# Mutating a minibinder against a yeast prefolding complex subunit

The target was a tubulin-binding prefolding complex subunit from Saccharomycetales, possibly just one domain of it.

Target sequence: MSSDTKTSGLSKEEKQRKFQQQYNDFQETINQLTEKINQLRGDYDEHTIVLDTLKKAPKDRNCYRMVGGVLISNTAEEAAQILETKAKNIVTALDNLSKELVKTHKEFEKWKKDTGVKIVRTD

Starting binder, 64 residues: MSEEEKKELLRELAAEANRAAREAERSPEAARRFERTMRKIERLLKENPQLAKGMLIFIEGPPQ

Predicted complex (target, then binder):
Amino acid sequence: MSSDTKTSGLSKEEKQRKFQQQYNDFQETINQLTEKINQLRGDYDEHTIVLDTLKKAPKDRNCYRMVGGVLISNTAEEAAQILETKAKNIVTALDNLSKELVKTHKEFEKWKKDTGVKIVRTD
Amino acid sequence: MSEEEKKELLRELAAEANRAAREAERSPEAARRFERTMRKIERLLKENPQLAKGMLIFIEGPPQ
């Protein structure tokens, strides 16, 4: 009885409450993933704007980045390398979250099929 | 002042520092403005260390 989709022995009312909780859990997960993806896309865009600026500056120009509540001085070349690495890490994180979102959607579709739950729009 | 208002102030101060830095080579007044603005930024961060999370702040310094 460890599977959320196996509810033999429960009354109709208990099954409906369990399915509602499972539906809410899926929707919360999907919402959280979507919000994080949107946040990271915004972060990526900010990094590319700053990188474009850094590439126009002399390589030895002093630049300042906020790190942990402190301004850290770097040359433009050093800052560009750091931001390029951060941008690459953001892309990797976006890829991983996008895969998790697809997986969660597939699990949600399987759950709907396994339980026969009908999704109704409420006003 | 809310957290979001403090973040917006930090972005505005960073933009001001960037503008002043671009002018500093030809304007001693702009160089002084850059230094004053950097001190404001450092104070805001010291008083609000939580602002560092989730923000990208970047300032290009004046030419050496």

The site combined a helical surface, including target E46, H47, V50, T53 and L54, with strands running from N62 to L71 around a glycine turn. Target R61 lay in the loop between helix and strands. The binder's first two helices covered target Y64, M66 and L71, while its C-terminal loop followed the strand edge through backbone hydrogen bonds.

All structures and effects on binding described here were computed, not measured. Each trial mutated the best design so far, called the template.

## Trial 1

The first trial combined L to E at position 10, in binder helix 1, with L to K at position 45, in helix 2. Both leucines rested on target M66, and binder L45 also met target G69 and L71.

My read on this pair: probably a large loss in predicted affinity. No reliable bound arrangement emerged, and the starting design remained the template. Charges likely suited this hydrophobic patch poorly, because burying them strips away their water.

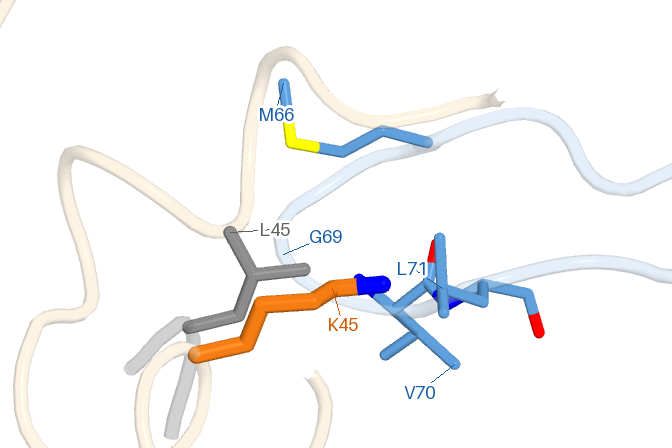
L to K at position 45 beside target M66, G69 and L71, with the old side chain gray, the new one orange and target residues blue. Here and below, any dashes link polar atoms that lie close in one sampled model; only those that persist from model to model count as bonds in the text.

## Trial 2

The mutation was G to E at position 61, where the binder loop made a backbone hydrogen bond with target N62.

The prediction was that this might render the binder less potent at binding than the template, which was retained. The variant could not be placed with confidence. A long, charged side chain may have been hard to fit where the backbones met.

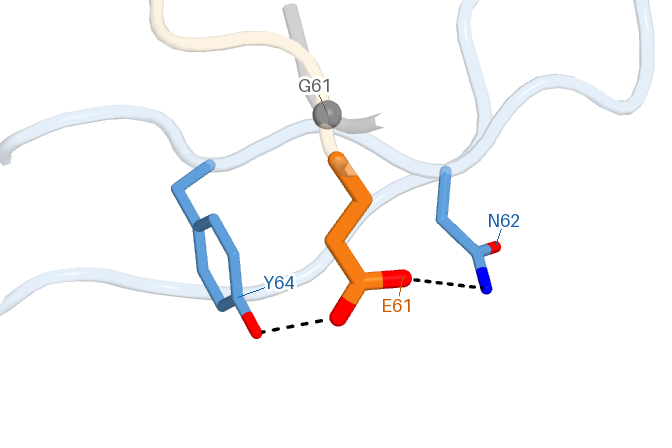
G to E at position 61, near target N62 and Y64.

## Trial 3

L to Q at position 10 came with A to E at position 52, in the loop. Both original residues touched target M66, and the alanine also reached target G68.

The computed call on this pair: worse. The binding geometry was uncertain, and neither mutation was kept. Added polarity around target M66 was again a plausible cause.

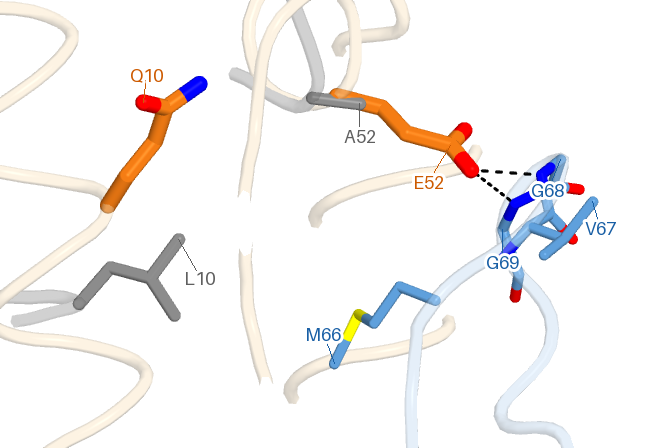
A to E at position 52 and L to Q at position 10, near target M66 and G68.

## Trial 4

Three loop mutations came together: A to S at position 52, L to A at position 56 and G to A at position 61. The old residues had contacted, respectively, target M66 and G68, target E46 and H47, and the backbone of target N62.

My read on the trio: probably a gain in predicted affinity. It became the template. Binder S52 hydrogen-bonded to the backbone of target G68, binder A56 added target V50 to its neighbors, and binder A61 packed against target N62 while keeping the backbone bond.

Elsewhere, binder R11 formed a salt bridge with target E46, and binder E42 and M55 met target L71 and M66, respectively. Binder I57 lost its backbone bond, and binder F58 and I59 lost some packing. The small side chains may have let the loop resettle, though no single mutation could be credited.

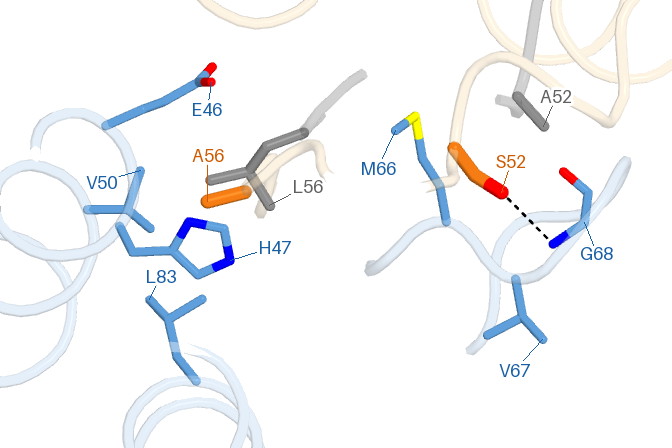
L to A at position 56 and A to S at position 52, with target E46, H47, V50, M66 and G68.

## Trial 5

The loop received G to E at position 54, E to G at position 60 and A to N at position 61. Binder G54 had grazed target D43 and H47, and binder E60 lay only loosely near target R61 in this model. Binder A61 had bonded and packed with target N62.

These mutations were predicted to leave the binder far less potent at binding, and they were dropped. With no dependable complex to inspect, the cause stayed open, although a flexible glycine at position 60 might have loosened the neighboring backbone pairing.

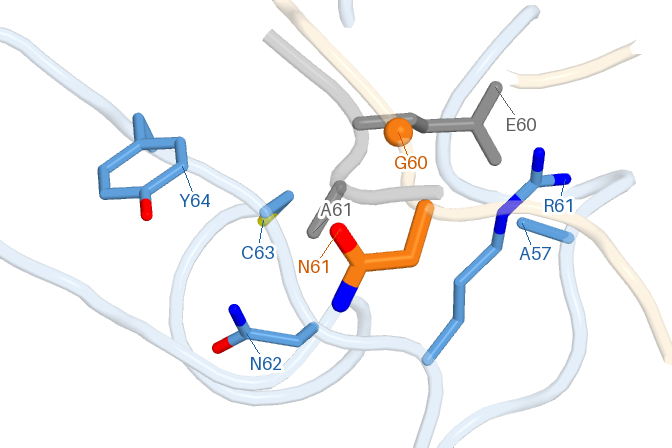
A to N at position 61 and E to G at position 60, near target R61, N62 and C63.

## Trial 6

This trial joined R to N at position 11, A to Y at position 56 and A to T at position 61. The arginine, in helix 1, had paired with target E46. Binder A56 had touched target E46, H47 and V50, and binder A61 had engaged target N62.

The computed call on this set: far worse. The model settled on no clear arrangement, and the template stood. Losing the salt bridge or crowding either alanine site could have been responsible.

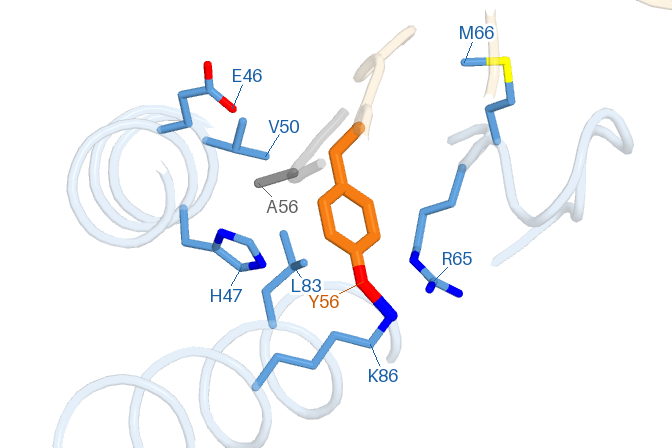
A to Y at position 56, near target E46, H47 and V50.

## Trial 7

M to I at position 55 accompanied A to R at position 56. The loop methionine had lain against target M66, and the alanine against target E46, H47 and V50.

My read on these two: probably a loss in predicted affinity, so neither was carried forward. The binder's placement was unresolved. Arginine could in principle pair with target E46, but its bulk, or isoleucine's branching next door, may have interfered.

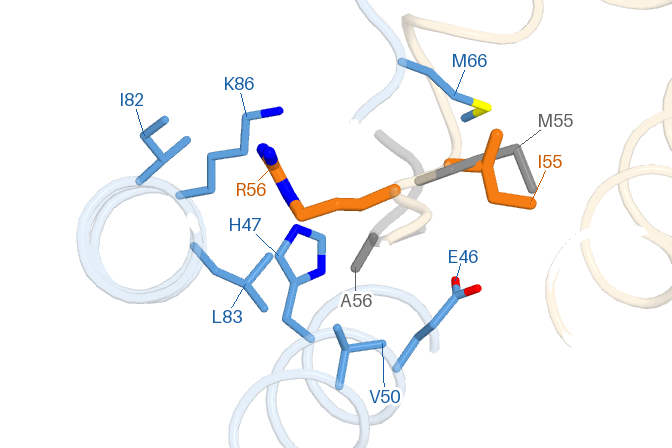
A to R at position 56 and M to I at position 55, with target E46, H47, V50 and M66.

## Trial 8

The helices received R to G at position 11 and L to I at position 45. The arginine had supplied the salt bridge to target E46, while the leucine covered target M66, G69 and L71.

Modelling suggested that the pair might make the binder less potent at binding, and the template was unchanged. Binder I45 kept leucine's partners and added target V70, but binder G11 made no lasting contact and binder A56 lost touch with target E46. The missing salt bridge and glycine's tendency to weaken helices were likely contributors, though the mutations were not separated.

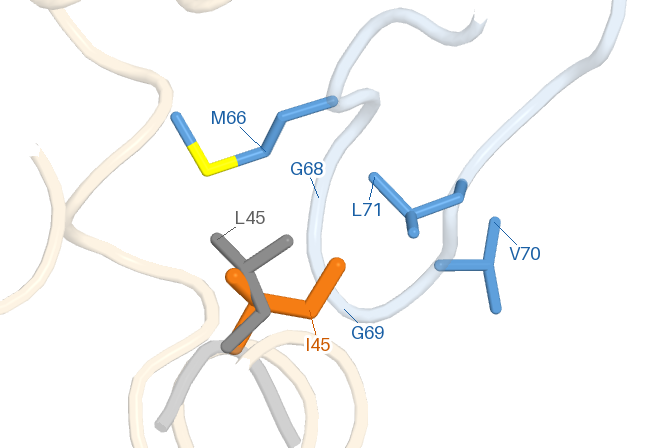
L to I at position 45, beside target M66, G69, V70 and L71.

## Trial 9

The mutation was I to L at position 59, a loop residue whose backbone bonded to that of target Y64.

The computed call on this swap: worse, so isoleucine stayed. Leucine kept the bond and packed against target Y64 and L71. Binder A61 also reached target Y64, while binder M55 left target M66. These contacts did not readily explain the decline, a reminder that added packing need not help.

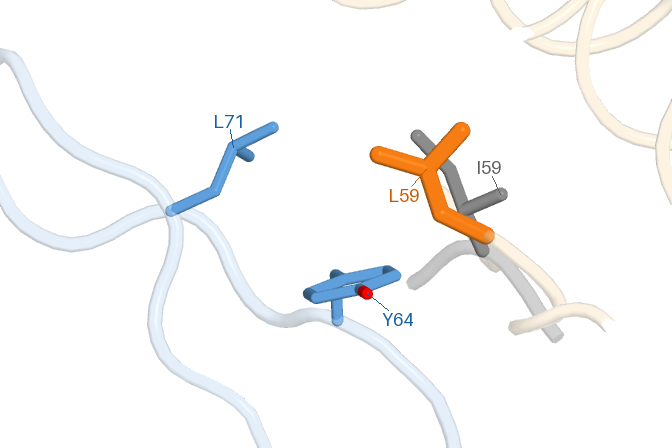
I to L at position 59, beside target Y64 and L71.

## Trial 10

L to E at position 9 was paired with A to D at position 56. The helix 1 leucine had no consistent target contact, whereas the alanine sat against target E46, H47 and V50.

My read on the pair: probably a large drop in predicted affinity. No trustworthy complex resulted, and both mutations were discarded. Aspartate may have been repelled by target E46, and replacing the leucine may have disturbed the binder's own fold.

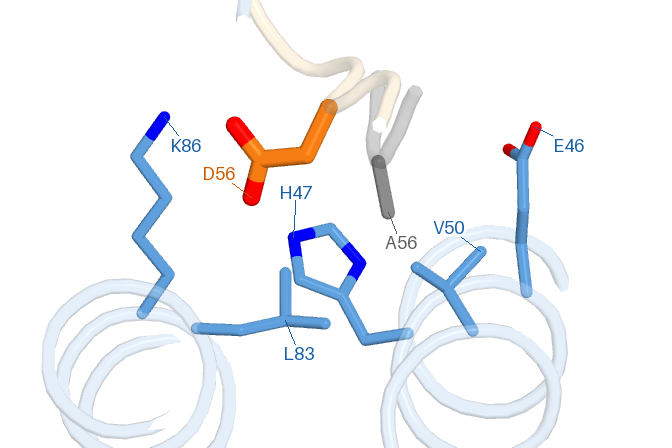
A to D at position 56, near target E46, H47 and V50.

## Trial 11

The loop received F to V at position 58. Phenylalanine had contacted target V50, L54, R65, A79 and L83.

This mutation was predicted to render the binder far more potent at binding, and the variant became the template. Valine kept target V50, L54 and L83, gave up R65 and A79, and gained C63. As the only mutation, it earned the credit. Its compact shape probably fitted this hydrophobic pocket with less strain, and its branching may have favored an extended backbone.

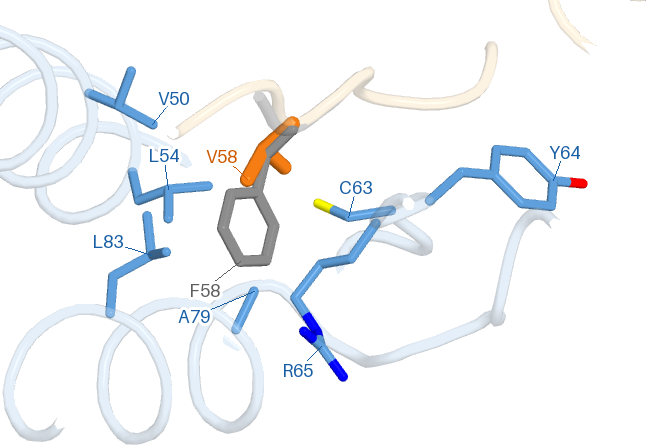
F to V at position 58, among target V50, L54, C63 and L83.

## Trial 12

I to Y at position 57 came with E to Q at position 60. In the template's loop, the isoleucine touched target M66, and the glutamate formed a salt bridge with target R61 and rested on C63.

The computed call on this pair: no real difference, leaving the template in place. Binder Y57 only skimmed the target, and binder M55 lost target M66. Binder Q60 hydrogen-bonded to target R61 and the T53 backbone, and packed against target L54 and C63. Gains there may have offset losses around M66.

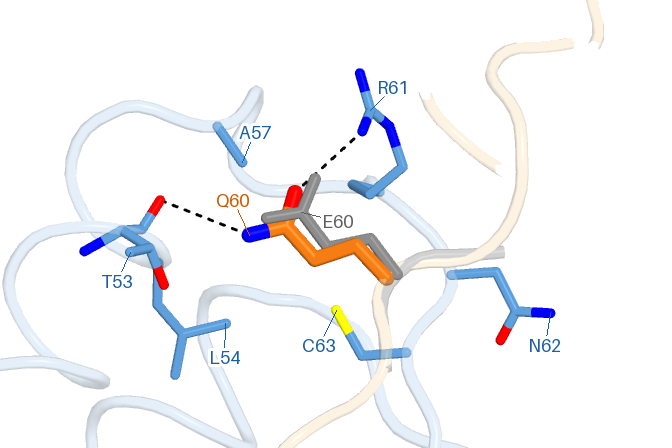
E to Q at position 60, near target T53, L54, R61 and C63.

## Trial 13

The mutation was I to M at position 59, where the binder backbone paired with target Y64.

My read on methionine: probably no real change in predicted affinity, and it was not adopted. The backbone bond survived and the side chain reached target L71. As with leucine, extra contact from this position brought no evident benefit.

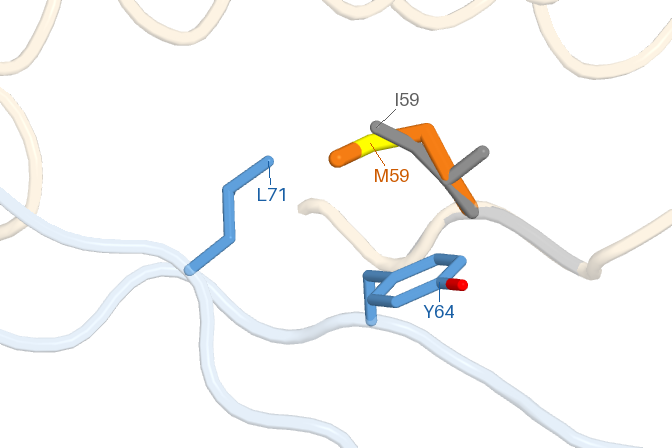
I to M at position 59, beside target Y64 and L71.

## Trial 14

The loop received G to S at position 54. Glycine had made only glancing contact with target D43, E46 and H47.

The mutation was expected to leave the binder about equally potent at binding, so the template kept glycine. Serine merely brushed target D43, suggesting that a small side chain here contributed little.

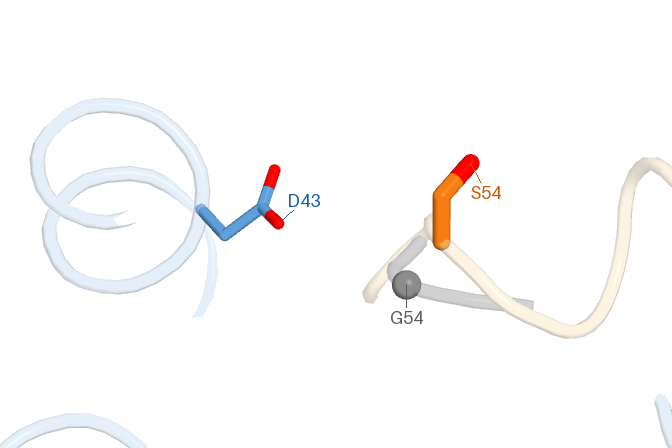
G to S at position 54, near target D43.

## Trial 15

I to V at position 57 was combined with E to Y at position 60. The isoleucine had leaned on target M66, and the glutamate had paired with target R61 and touched C63.

The computed call on these two: better, and both entered the template. Binder V57 still touched target M66. Binder Y60 packed against target T53, L54 and R61, hydrogen-bonding to the T53 side chain and the backbones of T53 and L54. The backbone of binder A61 also gained a bond to target R61. Tyrosine's ring and hydroxyl may have outweighed the lost salt bridge, but valine's share was not isolated.

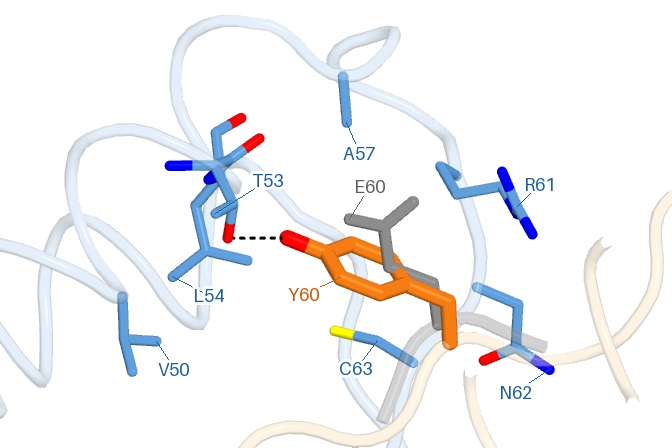
E to Y at position 60, among target T53, L54 and R61.

## Trial 16

F to H at position 34, in helix 2, accompanied P to E at position 63, near the binder's end. The old residues had lightly touched target Y64 and R61, respectively.

My read on this pair: probably no real difference in predicted affinity, and the template stayed. Binder H34 had no stable target contact, while binder E63 packed and formed a salt bridge with target R61. Binder Y60 traded packing on target T53 for C63. A salt bridge near a chain end may have been too exposed to add much.

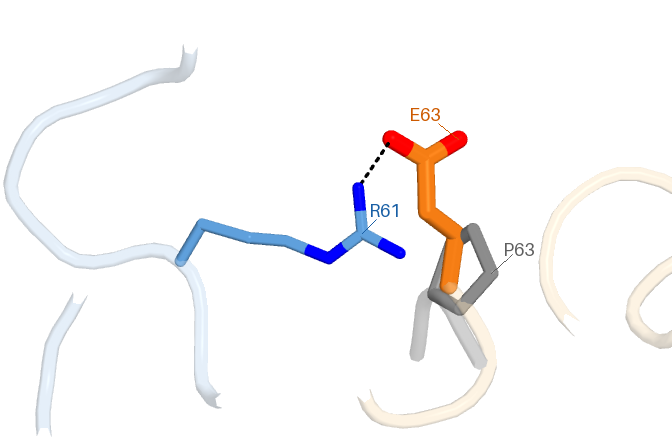
P to E at position 63, beside target R61.

## What the target wants from a binder

The best design came from trial 15 and was predicted to bind far better than the start. It carried S52, A56 and A61 from trial 4, V58 from trial 11, and V57 and Y60 from trial 15.

Final sequence: MSEEEKKELLRELAAEANRAAREAERSPEAARRFERTMRKIERLLKENPQLSKGMAVVIYAPPQ

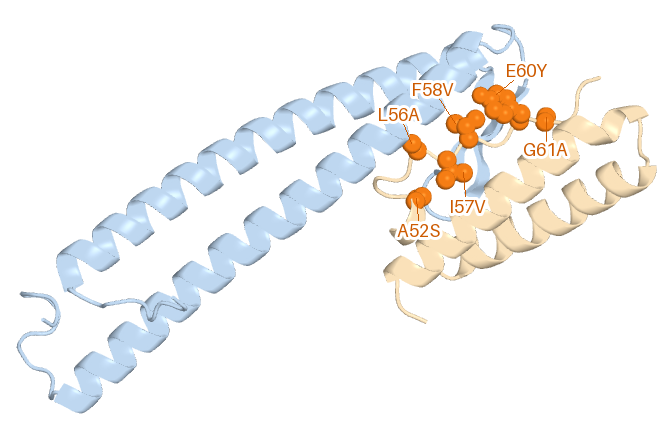
The final complex, with the target pale blue, the binder pale orange and side chains that differ from the start as orange spheres.

The predictions favored a loop whose backbone at binder positions 59 and 61 paired with target Y64 and N62. The clearest side-chain preference was compact, hydrophobic valine at binder position 58. In combinations, they also favored alanine at 56 and 61, serine at 52, valine at 57, and tyrosine at 60 for both packing and hydrogen bonding. The best design kept hydrophobic binder L10, M38, I41, L45 and M55 over target Y64, M66 and L71, and binder R11 opposite target E46.

The predictions disfavored glutamate at binder position 61 and leucine at 59. Less directly, since these came with other mutations, they argued against polar or charged residues at 10 and 45, bulky or charged ones at 56, and removal of binder R11. Overall, they seemed to reward a side chain's fit more than its size or added contacts.